The target is the Hypervirulence associated protein TUDOR domain-containing protein from Dreissena polymorpha.

Target sequence: MTLWAAQARTAKFVGRQIRHKWIVDKETKKSKWYIGTVIDVVSGKDGDPQAVHEVLYKGEDNPYEVDGLQRDLDEGSLKFVDI

Starting minibinder: DLAPYRLDANPNDYAMLRFPAPPSPENRARAIEAFERQLPESEREEFRQAVRSGGPRIVFRAAQ

The two are predicted to dock like this:
Amino acid sequence: MTLWAAQARTAKFVGRQIRHKWIVDKETKKSKWYIGTVIDVVSGKDGDPQAVHEVLYKGEDNPYEVDGLQRDLDEGSLKFVDI
Amino acid sequence: DLAPYRLDANPNDYAMLRFPAPPSPENRARAIEAFERQLPESEREEFRQAVRSGGPRIVFRAAQ
């Protein structure tokens, strides 16, 4: 596998701002989009399907451990914020 | 059904709860409370002491 193919397959989340969809009410299945910054990877390699990242969401004082970022990117429930 | 679960096979973490709610202090507390209610009563005090000492590691994963 070439270098460019490996990078295309493995997204780089660390240092990126994201828009991330979460279900906020289990009864109604209501969802909201949150803005966050991926500040680190704490388990696995950045972008691995099983990686655990640290994400600081806008309005929060502390980062949180979140996994499934590559799955959510692939499904469209996570998007990079380029602006 | 936002009940947390524990990953036994995490290579660097012997106790971790996964919770399908947006990360927040409130949802961390909910995950801890939900897990505690799943424990036998005889194990709950030991769990509460562990929470006071730093608590279990909570990993949030967005629900689909």

All structures and binding outcomes described here are computed predictions, and none is an experimental measurement.

What does R61E do to the starting design? Binder R61, in the second strand, forms a salt bridge with target D67 and lies against target R71 despite their shared positive charge.

Result: The mutant is far less likely to bind, by the model, and the starting design remains the incumbent, the best so far. No reliable binding arrangement emerges. Reversing the charge probably turns attraction to D67 into repulsion, outweighing any benefit near R71.

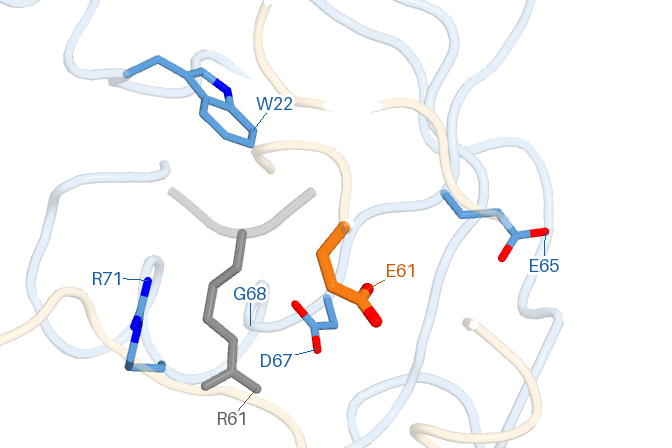
R61E is overlaid on the earlier pose, with the old side chain gray, the new one orange, and target residues including D67 and R71 blue. Each close-up shows one of several predicted models, with close polar atoms joined by dashes; the text follows the consensus of the predictions, so the two can differ.

How does F60K fare? Binder F60, also in the second strand, rests against target W22 and Y64, while its backbone hydrogen-bonds to those of target E65 and D67.

Result: The calculation strongly disfavors it, and F60 stays. The mutant cannot be placed on the target with confidence. A charged, flexible lysine is presumably a poor substitute for a nonpolar ring among aromatic neighbors.

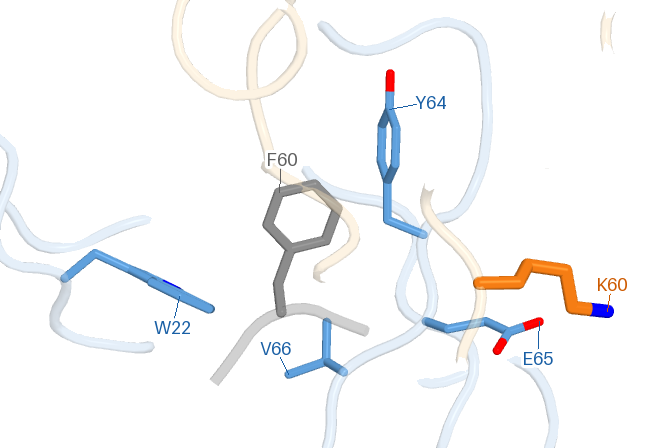
F60K is laid onto the earlier pose beside target W22, Y64, E65 and V66.

What happens with P25A? Binder P25, in the first helix, only grazes target E60 and Y64.

Result: The modelled interface improves, and this mutant becomes the incumbent. The backbone of A25 makes a hydrogen bond to target Y64. Proline has no backbone amide hydrogen to donate, so restoring one may be what allows this bond.

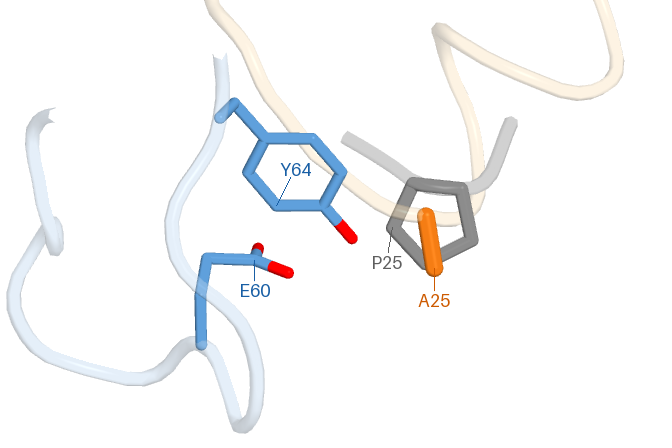
P25A is shown with target E60 and Y64.

What is the effect of A62Y? Binder A62, in the loop after the second strand, touches target W22 and hydrogen-bonds through its backbone to target R71.

Result: By the model, binding becomes much less likely, so the substitution is dropped. With no dependable pose, the new contacts are unknown. One possibility is that the broad, rigid ring cannot fit here while the backbone stays near R71.

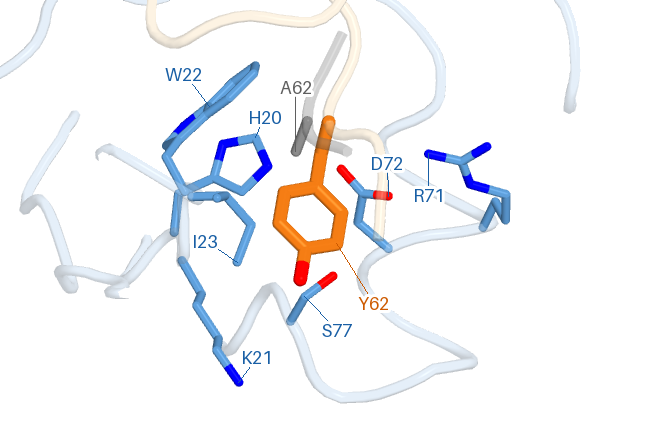
A62Y appears among target residues including W22, I23, R71 and D72.

And A62P, at the same position? It too replaces the alanine that meets target W22 and bonds to target R71.

Result: The modelled interface deteriorates sharply, and the incumbent stands. P62 still touches W22, but the backbone hydrogen bond is gone, and binder Q64 no longer rests against R71. Proline's restricted geometry probably steers the binder's tail away from that arginine.

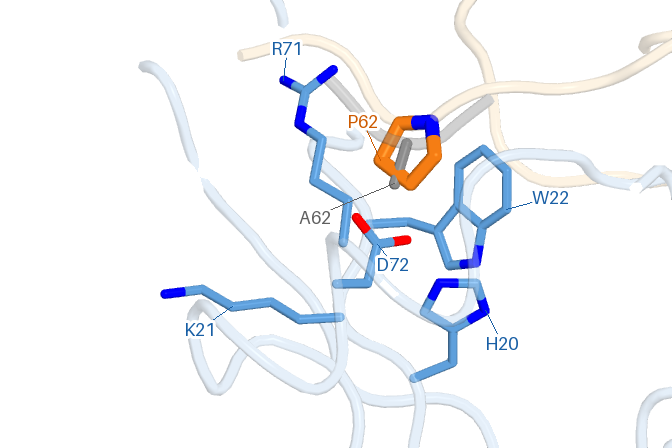
A62P is drawn with target H20, K21, W22, R71 and D72.

What follows from A21G? Binder A21 sits in the loop before the first helix and makes only glancing contact with target W22.

Result: This mutant is heavily disfavored by the calculation and is set aside. G21 brushes target W22 and I23, and the binder shifts. Binder F19 now touches target Y64, the backbone of binder S24 hydrogen-bonds to that tyrosine, and binder R61 reaches target V52. However, the salt bridges from binder R18 to target D67 and from binder R57 to target E65 disappear, along with the bond from binder A25 to Y64. Glycine's flexibility may loosen a loop that positions the rest of the interface.

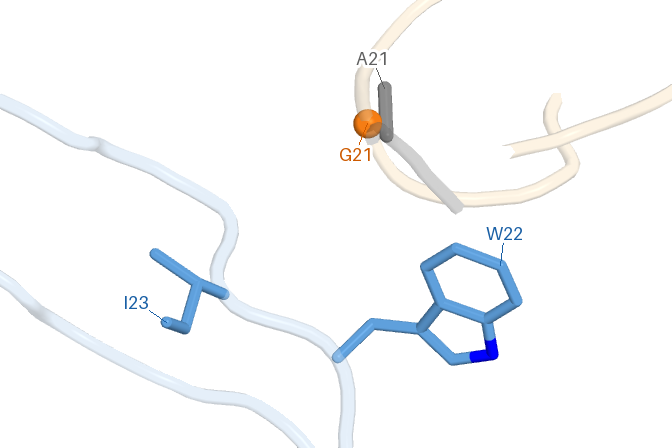
A21G is shown next to target W22 and I23.

How does the model respond to P22D? Binder P22, in that same loop, nestles against target W22, V24 and Y34.

Result: Predicted binding is far less likely than for the incumbent, which keeps its proline. The model finds no convincing placement. Aspartate likely pays a high price for shedding water on this nonpolar patch, and it lacks proline's rigidity.

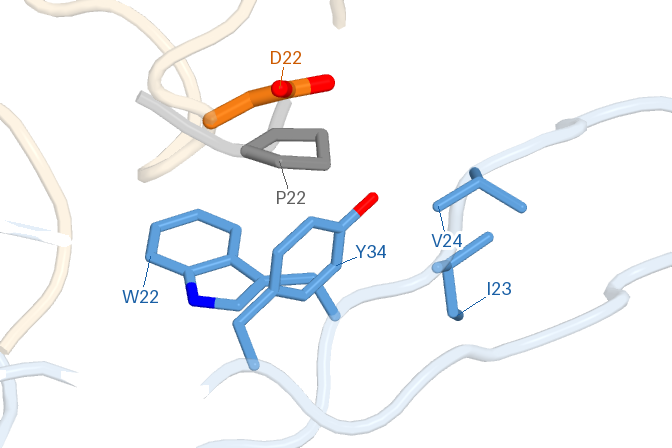
P22D is superimposed on the earlier pose near target W22, I23, V24 and Y34.

What about P23K, one step along the loop? Binder P23 lies against the rings of target W22, Y57 and Y64.

Result: The calculation disfavors the substitution by a wide margin, and it is not kept. No trustworthy complex is predicted. Aromatic clusters can host positive groups, but this one seems better matched to a compact proline ring than to a long, strongly hydrated lysine.

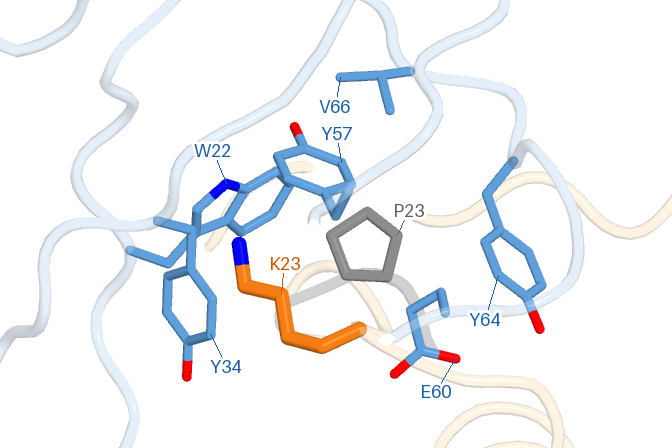
P23K is overlaid on the earlier pose amid target residues including W22, Y57 and Y64.

What does P22S bring? A small, uncharged, polar residue replaces the binder proline that contacts target W22, V24 and Y34.

Result: The mutant is much less likely to bind, by the model, and P22 stays. Its position on the target is again uncertain. Since serine and aspartate both do poorly, losing proline's nonpolar surface or stiffness is a likelier explanation than charge alone.

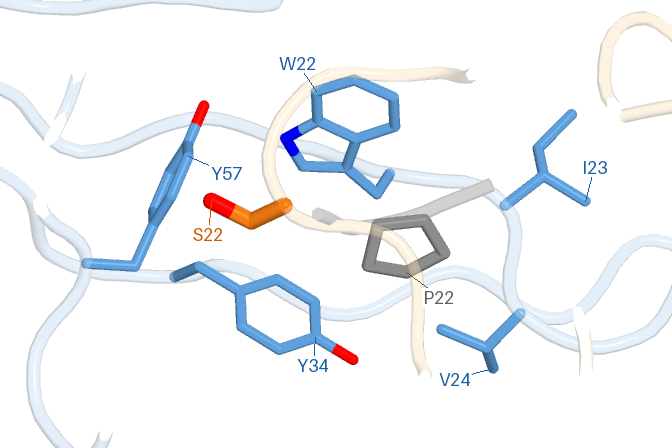
P22S is laid onto the earlier pose with target residues including W22, V24 and Y34.

How does Y5T compare with the incumbent? Binder Y5 lies in a loop near the start of the chain and has no persistent contact with the target.

Result: The calculation favors it, and the incumbent now carries Y5T+P25A. T5 makes no lasting contact either, so the contacts do not explain the gain. An effect on the binder's own fold is possible.

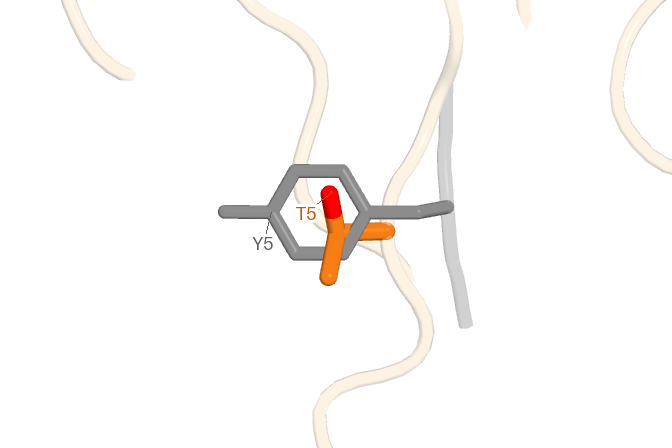
Y5T is shown with no target residue close enough to draw.

What comes of M16L? Binder M16, in the first strand, does not consistently touch the target.

Result: The mutant is about as likely to bind as the incumbent, by the model, and M16 is retained. L16 likewise stays out of the interface, which may be why exchanging these similarly sized nonpolar residues matters little.

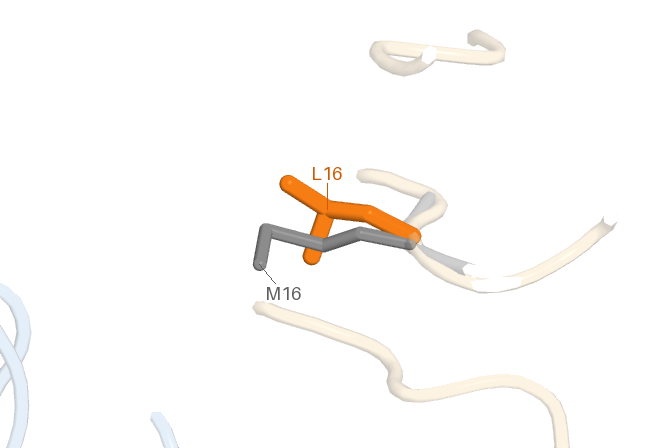
M16L appears without target residues, none being nearby.

What happens with A62E? Glutamate replaces the binder alanine that touches target W22 and makes a backbone hydrogen bond to target R71.

Result: The modelled interface deteriorates, though less than with tyrosine or proline, and alanine stays. E62 preserves those contacts, touches target I23 and hydrogen-bonds to its backbone, while binder A63 loses its own contact with I23. That loss, or the cost of bringing a negative charge near target D72, may outweigh the added bond.

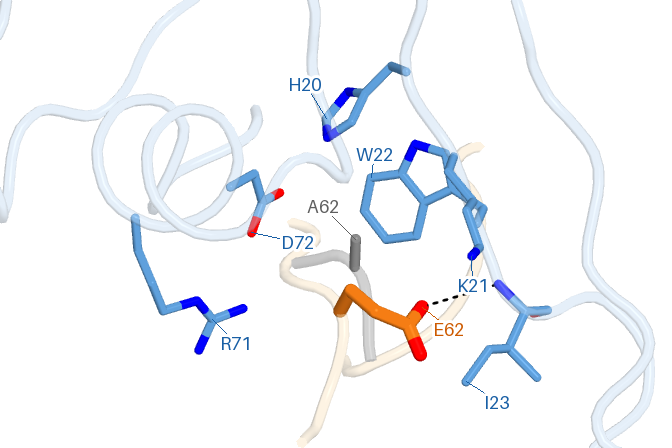
A62E is drawn among target residues including W22, I23, R71 and D72.

Where does A15Y lead? Binder A15 belongs to the first strand and has no regular partner on the target.

Result: Binding is more likely, by the model, making Y5T+A15Y+P25A the incumbent. Y15 forms no stable target contact itself, but binder R57 now lies against target E65 in addition to forming their salt bridge. The larger side chain may help indirectly by supporting the binder's strands.

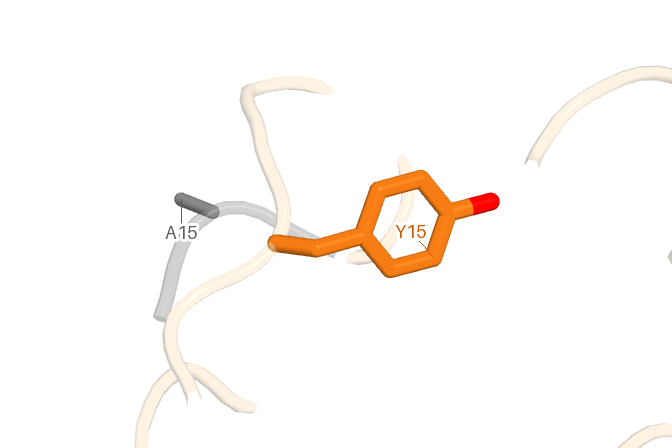
A15Y is pictured with no target residue within drawing range.

How does A63P fare? In the incumbent, binder A63 sits in the terminal loop against target I23.

Result: The modelled interface is essentially unchanged, and the substitution is not carried forward. P63 keeps the contact with I23. This position apparently accommodates a backbone constraint that its neighbor, binder position 62, does not.

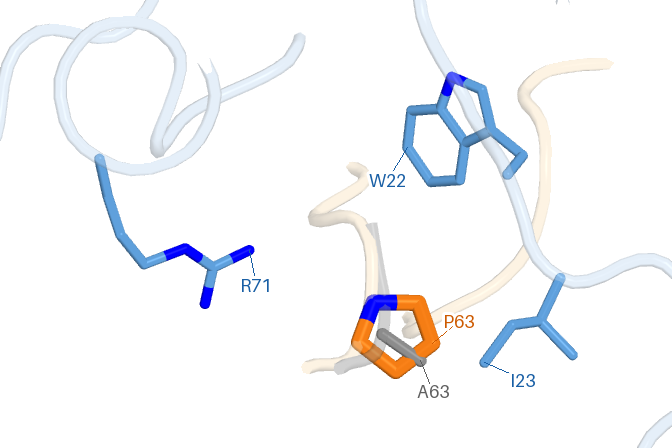
A63P is shown beside target W22, I23 and R71.

What is the effect of A62R? A long, positive side chain replaces the binder alanine that contacts target W22 and, through its backbone, target R71.

Result: The calculation rates the mutant about level with the incumbent, so A62 remains. R62 keeps the original contacts, hydrogen-bonds to the backbone of target K21 and reaches target D72 and S77. Repulsion from nearby R71 may cancel these gains. Size alone therefore seems not to decide this position, and flexibility and charge probably matter too.

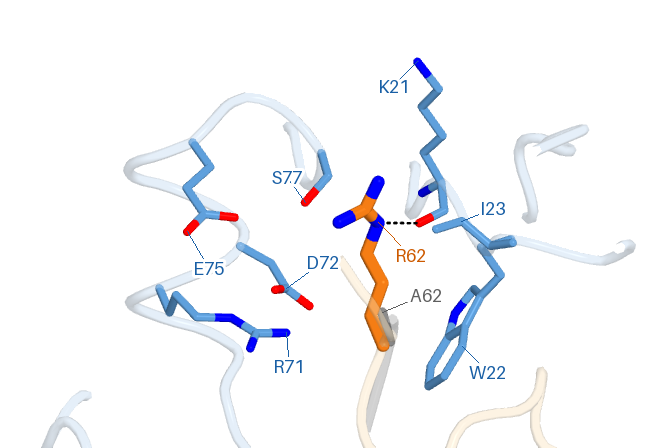
A62R appears with target residues including K21, W22, R71, D72 and S77.

What does F60M do? A flexible nonpolar chain replaces the binder ring that lies against target W22 and Y64, at a position whose backbone pairs with target E65 and D67.

Result: The modelled interface deteriorates greatly, and F60 is kept. M60 preserves the backbone hydrogen bonds and the contact with W22 but loses Y64. Taken with the lysine mutant, this suggests that the site needs the breadth of an aromatic ring as well as nonpolar character.

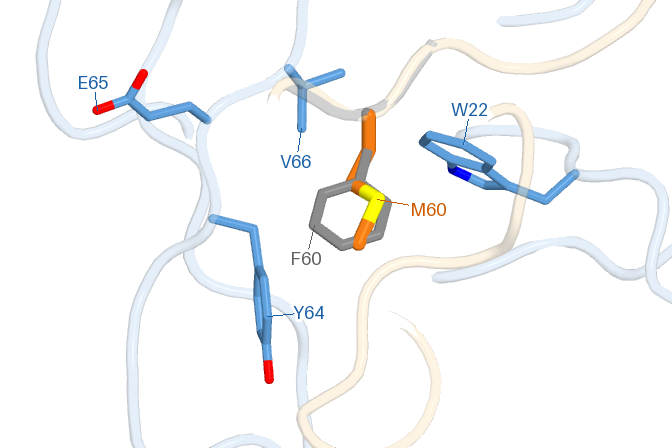
F60M is drawn with target W22, Y64, E65 and V66.

The best design overall is Y5T+A15Y+P25A. The calculation favors it strongly over the starting design and predicts its interface with confidence.

Final sequence: DLAPTRLDANPNDYYMLRFPAPPSAENRARAIEAFERQLPESEREEFRQAVRSGGPRIVFRAAQ

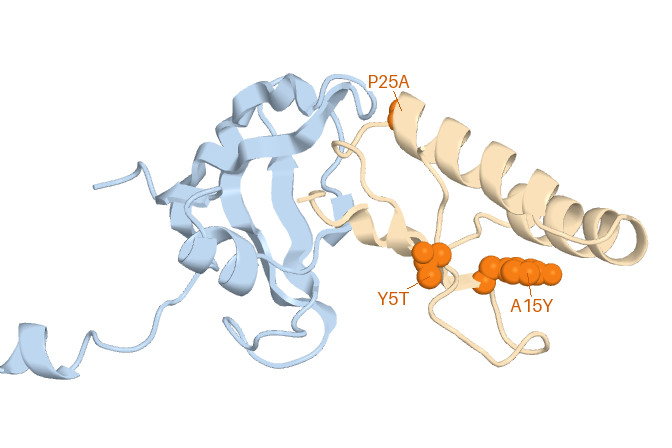
The whole final complex shows the target in pale blue and the binder in pale orange, with side chains that differ from the start as orange spheres.

Against this target, the predictions favor a binder strand that pairs its backbone with target E65 and D67. On that strand, binder V59 supplies a nonpolar side chain against target V52 and V66, and binder F60 sets an aromatic ring against target W22 and Y64, a role neither lysine nor methionine fills. Positive side chains complement the target's acids, with binder R57 meeting E65 and binder R18 and R61 meeting D67. Of these arginines only R61 is tested, and reversing its charge is strongly disfavored.

The target's aromatic surface appears to want a firm, compact, nonpolar loop. The model prefers alanine to glycine at binder position 21, and proline to the polar or charged residues tried at 22 and 23. At binder position 25 it prefers alanine, whose backbone can bond to target Y64.

At binder position 62, the predictions favor keeping contact with target W22 and the backbone bond to target R71. Alanine suffices and arginine is tolerated, while glutamate and especially tyrosine and proline are best avoided. Either alanine or proline serves at binder position 63, against target I23. Away from the interface, the model also favors binder T5 and Y15, perhaps because they help hold the contacting residues in place.